The stretch of target that the binder covers is a mostly greasy groove with polar edges. Valines, glycines and an isoleucine line its middle. Glutamates, aspartates and an arginine sit around it, and a small loop of alanine, threonine and glycine lies at one end. The target is a single-stranded DNA-binding protein from Nocardiaceae, and the binder is a 63-residue minibinder of three helices. Each step below tests one or two replacements on the best design so far, called the parent sequence. Structures and outcomes alike come from computation; nothing here has been measured at the bench, so every effect is a prediction.

Target sequence: MAEAPDPDRENPAAYEVLSERDFALLVKDPDSAVGRKIVLFGVVTQFDAATGTRQFRADTGPIQLESAYAYNQNTAVEARDAALVADVVEDDVVKMYVEVGGSVSYDTQIGGRTTVPGVIVNMIEIVD

Starting binder sequence: EPALSKDELTPYEWFQLSTAIVAFGMSEKGLAELRERYKDRPNIAARLERLIAEKDAREAARQ

Here is the predicted structure of the unmutated complex.
């Protein structure tokens, strides 16, 4: 098995809740934070056949906000297992327990470059 | 660093590449740059080609 046990992966207490400032610093250099366990809140902005069965885009932040439209950090998200997000759809508001995965960068066909933080979800809740 | 010369990437690096290539539609220019970067590392290059093939299969299915 290539994946070793991680006794903290499913332990919510192992996930750090960041201040707005600490989250902003993390997002400036996500590669320095790979493997950190943090709590994120957000709204799913794209989850369809183009992104896949366990990958989606979300706008996130470190604290829960009253409006889904207030989340403003474009984030690439992959669930560790597709079953975790089987009931998650675009426009859902979620609380996620994530591992920081670093920066996700790609060039568009017209030559623009997009770089966003990427995270791997180990636990997730739909928040009403 | 000796890790940078190795013919393997970390799981986090593969997460970054697979998300960019498969889920988010990396451009042909970006793919060409990756192919050039890893052309002399055959294990990385082989896995990169499997990711690109997965991207192409997903795009074909969405016709």
């Amino acid at each position: 098995m290539a994946e070793a046990p991680d006794p903290d992966r499913e332990n919510p207490a192992a996930y750090e809740v960041l201040s707005e400032r600490d989250f902003a610093l993390l997002v400036k250099d996500p590669d320095s934070a790979v493997g950190r366990k943090i709590v994120l809140f957000g709204v799913v902005t794209q989850f369809d056949a183009a992104t896949g069965t366990r990958q989606f885009r979300a706008d996130t932040g470190p604290i829960q906000l009253e409006s889904a439209y207030a989340y403003n950090q474009n984030t690439a998200v992959e669930a560790r297992d597709a079953a975790l997000v089987a009931d998650v759809v675009e426009d859902d508001v979620v609380k996620m327990y994530v591992e920081v995965g670093g920066s996700v960068s790609y060039d568009t066909q017209i030559g623009g470059r997009t770089t966003v933080p990427g995270v791997i979800v180990n636990m997730i809740e739909i928040v009403d | 660093e000796p890790a940078l010369s190795k013919d393997e990437l970390t799981p986090y690096e593969w997460f970054q590449l697979s998300t960019a290539i498969v889920a988010f539609g990396m451009s042909e220019k970006g793919l060409a740059e990756l192919r050039e970067r890893y052309k002399d590392r055959p294990n990385i290059a082989a896995r990169l080609e499997r990711l690109i093939a997965e991207k192409d299969a997903r795009e074909a299915a969405r016709q």

In the starting model, helix 1 does most of the work. Binder residues Tyr12, Phe15, Gln16, Thr19, Ala23 and Phe24 all face the target, while Arg58 and Arg62 on helix 3 reach the loop around target Ala49 to Thr51.

### Step 1: positions 12 and 33

The replacements are p.Tyr12Leu and p.Glu33Asp. Tyr12, on helix 1, packs against target Val34, Gly35, Gly101 and Ile120 and hydrogen-bonds to target Glu99. Glu33, on helix 2, has no steady contact.

Together, p.Tyr12Leu and p.Glu33Asp are predicted to impair binding, and by a large margin. The parent sequence stays. The model finds no trustworthy placement for the new side chains. Leucine cannot hydrogen-bond to Glu99 through its side chain, which may contribute, but the pair is not separated.

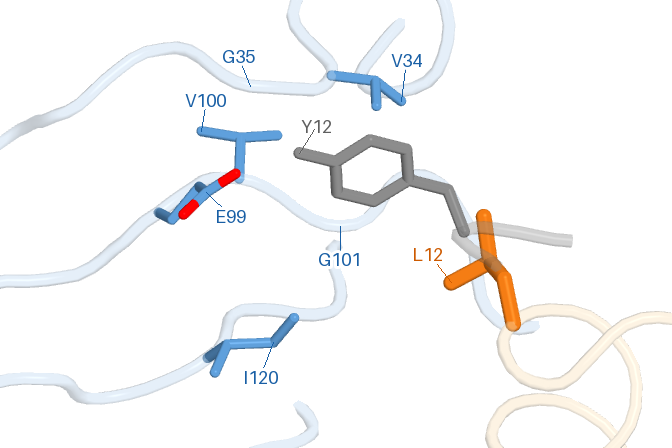
Close-up of p.Tyr12Leu with target residues Val34, Gly35, Glu99 and Ile120 among those drawn; the old side chain is gray, the new one orange and the target blue. Each close-up shows one of several predicted models, with close polar atoms joined by dashes; the text goes by what most predictions agree on, which may be fewer bonds.

### Step 2: positions 12 and 30

Here p.Tyr12Phe comes with p.Gly30Phe. Tyr12 has the contacts just described; Gly30, on helix 2, only grazes target Asp107.

p.Tyr12Phe plus p.Gly30Phe / the target: predicted strongly unfavorable. The parent sequence stays. Again the model offers no reliable pose. Phenylalanine keeps the ring of tyrosine but loses its hydroxyl, so the polar contact with Glu99 may matter. The bulky replacement at 30 could equally be to blame.

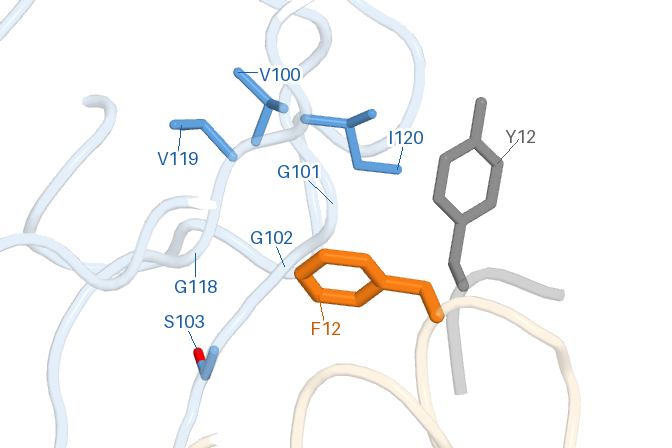
Close-up of p.Tyr12Phe with target residues Gly101, Gly118, Val119 and Ile120 among those drawn.

### Step 3: positions 19 and 23

The replacements are p.Thr19Ser and p.Ala23Leu, both on helix 1. Thr19 packs on target Val104, and Ala23 on target Thr51 and Gln55.

One would expect the p.Thr19Ser, p.Ala23Leu variant, compared with the parent sequence, to bind the target more tightly. It becomes the new parent. Ser19 still meets Val104, while Leu23 extends its contacts to Phe56, Arg57 and Ala76. Larger apolar surface at 23 is a likely reason, though the two replacements are not tested apart.

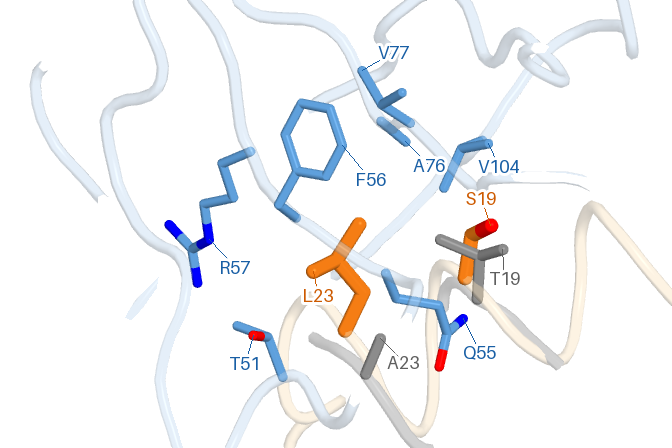
Close-up of p.Ala23Leu and p.Thr19Ser with target residues Thr51, Gln55, Phe56, Ala76 and Val104 among those drawn.

### Step 4: positions 23 and 24

Now p.Leu23Tyr joins p.Phe24Leu. Leu23 has the contacts just gained, and neighboring Phe24 packs on target Arg57, Ala76, Val104, Tyr106 and Val116.

In the model, this pair greatly weakens binding to the target, so the parent sequence keeps Leu23 and Phe24. No confident arrangement emerges for either new residue. The pair swaps an apolar side chain for one with a hydroxyl and an aromatic one for a smaller one; either change could hurt, and the predictions do not say which does.

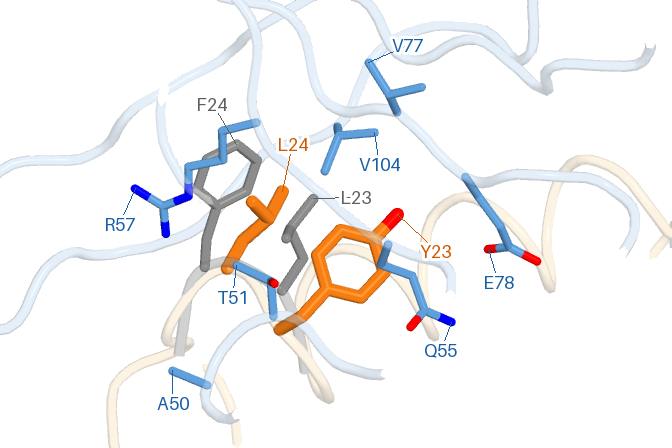
Close-up of p.Leu23Tyr and p.Phe24Leu with target residues Thr51, Gln55, Arg57 and Val104 among those drawn.

### Step 5: position 30 again

The single replacement is p.Gly30Glu. Glycine, at this spot on helix 2, only brushes target Asp107.

p.Gly30Glu is predicted to improve binding, and it is carried forward. Glu30 forms a salt bridge with target Arg113, hydrogen-bonds to the backbone of Asp107 and packs on Tyr106 and Asp107. Its negative charge also lies close to that of Asp107, a likely cost. The attraction to Arg113 plausibly outweighs it.

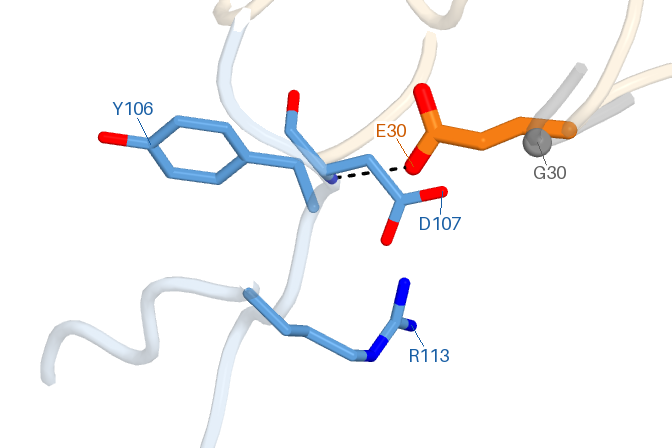
Close-up of p.Gly30Glu with target residues Tyr106, Asp107 and Arg113.

### Step 6: position 29

The replacement is p.Lys29Ala, next door on helix 2. Lys29 has only a marginal contact with target Asp107.

p.Lys29Ala / the target: no effect expected. The parent sequence stays as it is. Ala29 has no lasting contact with the target. With so little touching beforehand, there is probably little to lose.

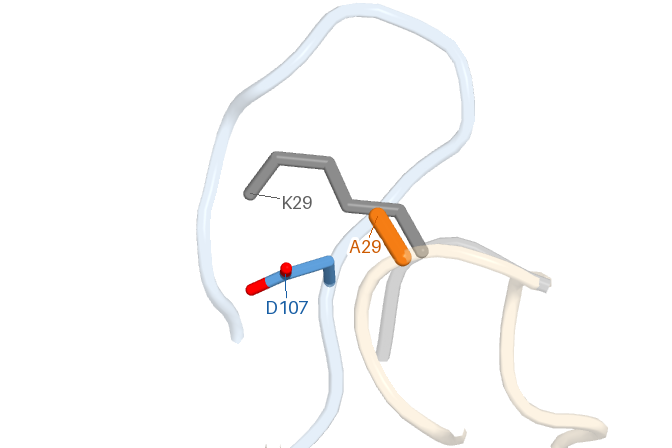
Close-up of p.Lys29Ala with target residue Asp107.

### Step 7: position 15

The replacement is p.Phe15Gln. Phe15, on helix 1, packs on target Glu78, Gly101, Gly118, Val119 and Ile120.

One would expect the p.Phe15Gln variant, compared with the parent sequence, to bind the target more weakly. Phe15 stays. Gln15 keeps much of the packing and even gains hydrogen bonds to the backbone of Ala76 and Val119. Those apparently do not make up for putting a polar side chain against a largely apolar patch.

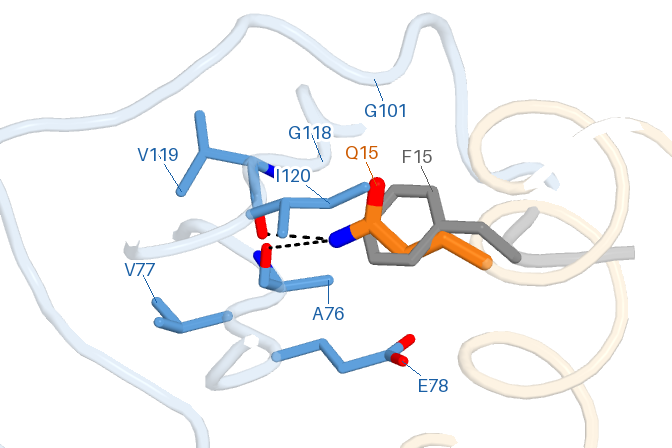
Close-up of p.Phe15Gln with target residues Ala76, Glu78, Val119 and Ile120 among those drawn.

### Step 8: position 11

The replacement is p.Pro11Gln, near the start of helix 1. Pro11 packs on target Met1 and Ala2, at the target's own beginning.

By prediction, p.Pro11Gln leaves binding to the target essentially unchanged, and the parent sequence keeps its proline. Gln11 makes only glancing contact with target Glu3 and Arg80. This edge of the interface seems to tolerate either side chain.

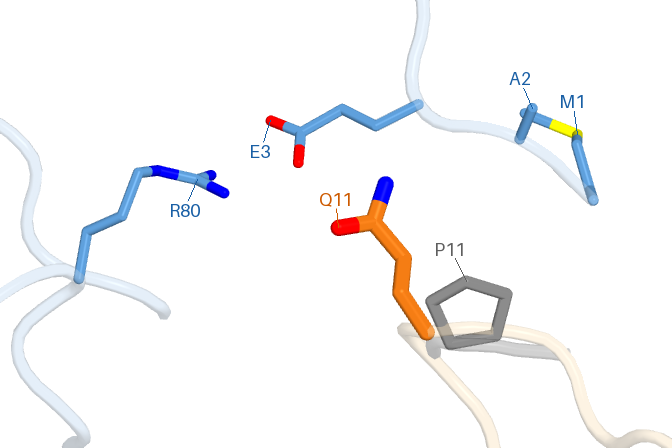
Close-up of p.Pro11Gln with target residues Met1, Ala2, Glu3 and Arg80.

### Step 9: positions 18 and 62

The replacements are p.Ser18Leu on helix 1 and p.Arg62Lys on helix 3. Ser18 hydrogen-bonds to target Gln55; Arg62 packs on target Ala50.

Together, p.Ser18Leu and p.Arg62Lys are predicted to impair binding severely. Neither is kept. Leu18 packs on Gln55 but cannot hydrogen-bond to it through its side chain, and Lys62 scarcely reaches Ala50. Losing a polar partner for Gln55 may be part of the story, but the two changes are not separated.

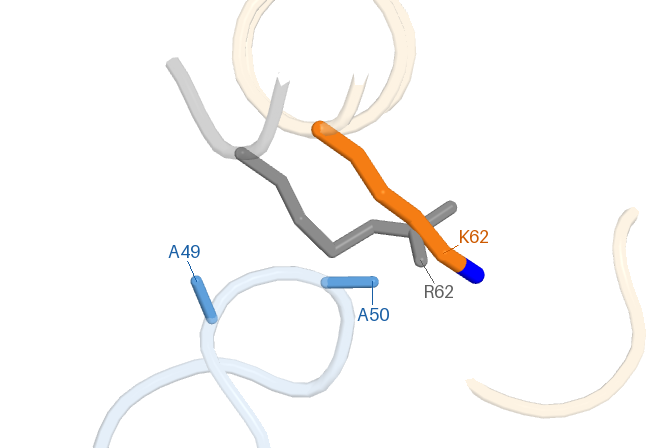
Close-up of p.Arg62Lys with target residues Ala49 and Ala50.

### Step 10: positions 15 and 62

Here p.Phe15Thr comes with p.Arg62Met. Phe15 has the same contacts as in step 7, and Arg62 again rests on target Ala50.

p.Phe15Thr plus p.Arg62Met / the target: predicted unfavorable. The parent sequence stays. Thr15 hydrogen-bonds to Glu78 but packs only on Ile120, while Met62 covers both Ala49 and Ala50. The smaller side chain at 15 is a plausible cause, although this pair alone cannot prove it.

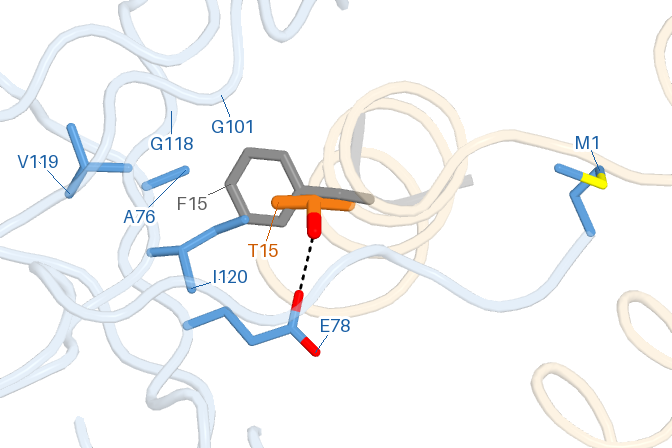
Close-up of p.Phe15Thr with target residues Glu78, Gly101, Val119 and Ile120 among those drawn.

### Step 11: position 15 alone

The replacement is p.Phe15Ser, so the same phenylalanine and the same target patch are in question, this time without a partner change.

One would expect the p.Phe15Ser variant to bind the target more weakly than the parent sequence does. Phe15 remains. Ser15, like threonine, hydrogen-bonds to Glu78 and packs only on Ile120. A small polar side chain probably leaves too much of the patch uncovered.

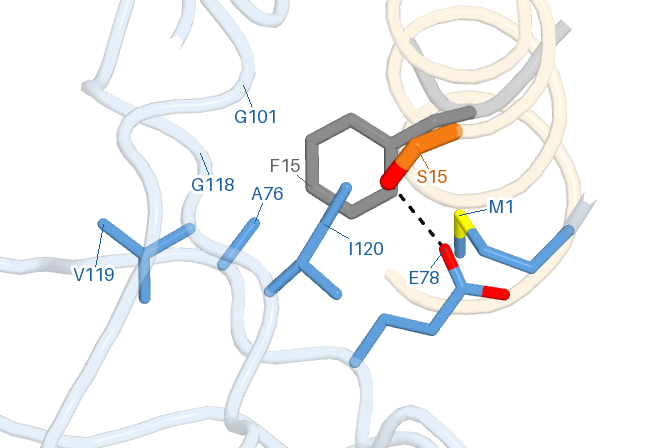
Close-up of p.Phe15Ser with target residues Glu78, Gly101, Val119 and Ile120 among those drawn.

### Step 12: position 22

The replacement is p.Val22His on helix 1. Val22 packs on target Thr51 and Gln55.

The model suggests that p.Val22His leaves binding to the target about unchanged, and valine is retained. His22 gives up Thr51 but packs on Gln55 and hydrogen-bonds to it. The polar gain may roughly balance the lost packing.

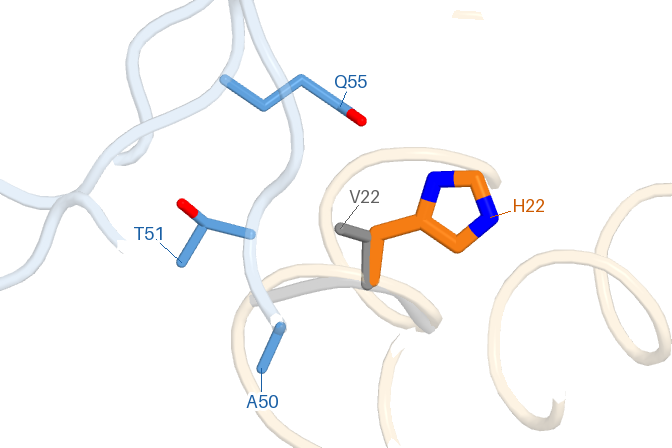
Close-up of p.Val22His with target residues Ala50, Thr51 and Gln55.

### Step 13: position 55

The replacement is p.Lys55Leu on helix 3. Lys55 has no steady contact with the target.

p.Lys55Leu is predicted to improve binding, and it joins the parent sequence. Yet Leu55 only skims target Ala50, and some contacts elsewhere disappear, including the hydrogen bond from Ser18 to Gln55. The contacts do not explain this expected gain.

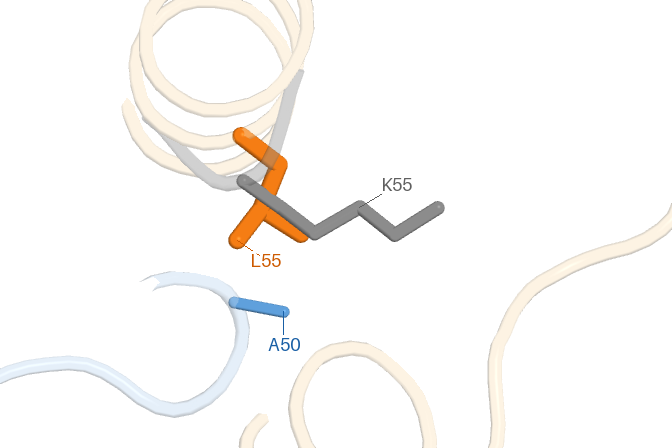
Close-up of p.Lys55Leu with target residue Ala50.

### Step 14: positions 30 and 58

The replacements are p.Glu30Lys and p.Arg58Tyr. Glu30 holds its salt bridge with target Arg113 and its hydrogen bond to the backbone of Asp107. Arg58, on helix 3, hydrogen-bonds to the backbone of target Ala50 and Thr51.

p.Glu30Lys plus p.Arg58Tyr / the target: predicted strongly unfavorable. The parent sequence stays. Lys30 puts positive charge near positive Arg113, and Tyr58 packs on Ala49 and Ala50 without the hydrogen bonds. Like-charge repulsion at 30 is a reasonable suspect, but blame cannot be divided.

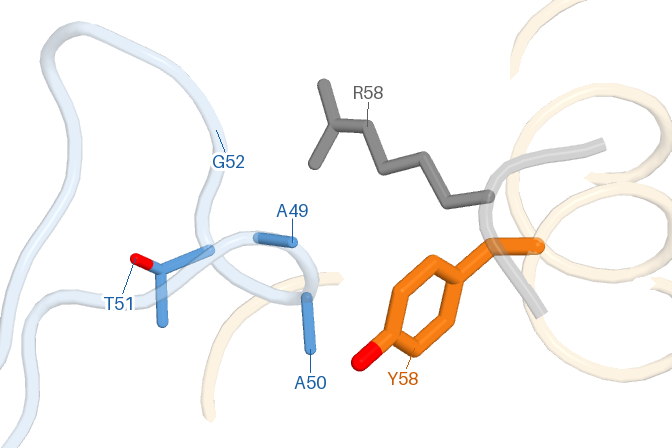
Close-up of p.Arg58Tyr with target residues Ala49, Ala50, Thr51 and Gly52.

### Step 15: position 58 alone

The replacement is p.Arg58Gln, which puts the same arginine and its hydrogen bonds to the loop in question by themselves.

One would expect the p.Arg58Gln variant, compared with the parent sequence, to bind the target more weakly. Arg58 stays. Gln58 makes only slight contact with Ala49. The shorter, uncharged side chain probably gives up the hold on the loop backbone.

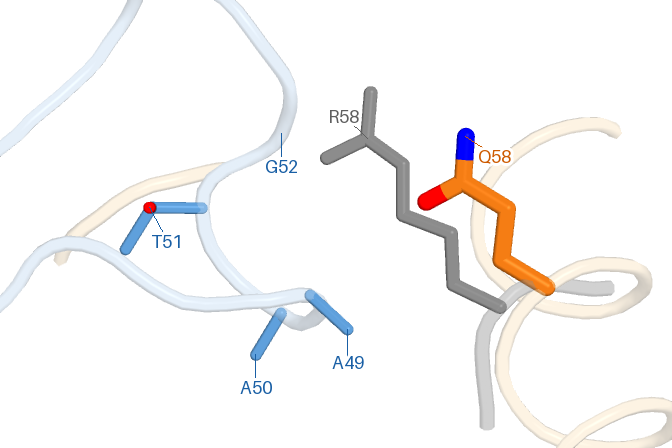
Close-up of p.Arg58Gln with target residues Ala49, Ala50, Thr51 and Gly52.

### Step 16: positions 16 and 22

The replacements are p.Gln16Tyr and p.Val22Thr, both on helix 1. Gln16 hydrogen-bonds to the backbone of target Gly101 and packs on Gly102; Val22 packs on Thr51 and Gln55.

This pair is predicted to weaken binding to the target greatly, so both original residues stay. The model gives no dependable pose for either newcomer. A bulky ring in place of Gln16 may fit poorly beside the glycines, but p.Val22Thr is not tested alone.

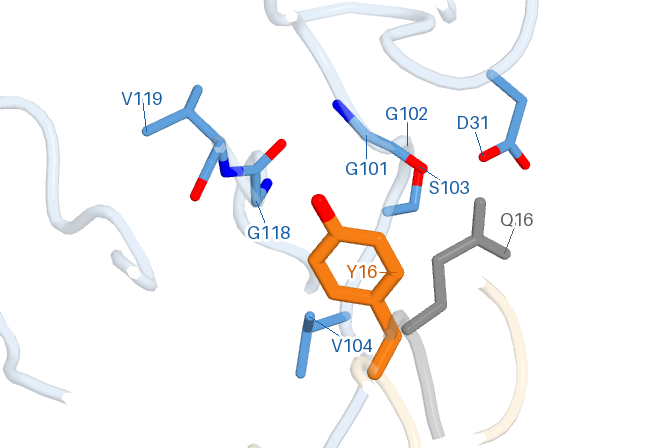
Close-up of p.Gln16Tyr with target residues Asp31, Gly101, Gly102 and Ser103 among those drawn.

### What this target wants from a binder

The best design overall is the parent sequence left after step 13. It carries p.Thr19Ser, p.Ala23Leu, p.Gly30Glu and p.Lys55Leu, and it is predicted to bind far better than the starting design.

Final binder sequence: EPALSKDELTPYEWFQLSSAIVLFGMSEKELAELRERYKDRPNIAARLERLIAELDAREAARQ

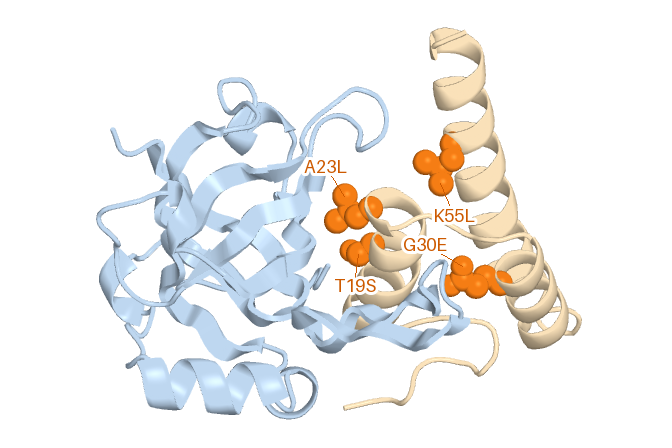
The whole final complex, with the target in pale blue, the binder in pale orange and the side chains that differ from the start as orange spheres.

The predictions favor a helix 1 that presents apolar bulk to the groove. Position 15 is the clearest case: phenylalanine is preferred over glutamine and serine, each tested alone, even though both gain hydrogen bonds. Leucine at 23 and phenylalanine at 24 look like good partners for the neighboring surface, but both were only changed in pairs. Tyrosine at 12 and glutamine at 16 also appear worth keeping, with the same caution.

At the edges, charge and polarity count. Position 30 favors a negative side chain that can pair with target Arg113; a positive one there is a risk, though lysine was tried only alongside another change. Position 58 favors arginine, which can hydrogen-bond to the loop backbone, over glutamine. Positions 11, 22 and 29 are more forgiving, at least toward glutamine, histidine and alanine respectively. Leucine at 55 is favored for reasons the contacts leave open. The main things to avoid, as the predictions have it, are small or polar side chains at 15 and the loss of arginine at 58.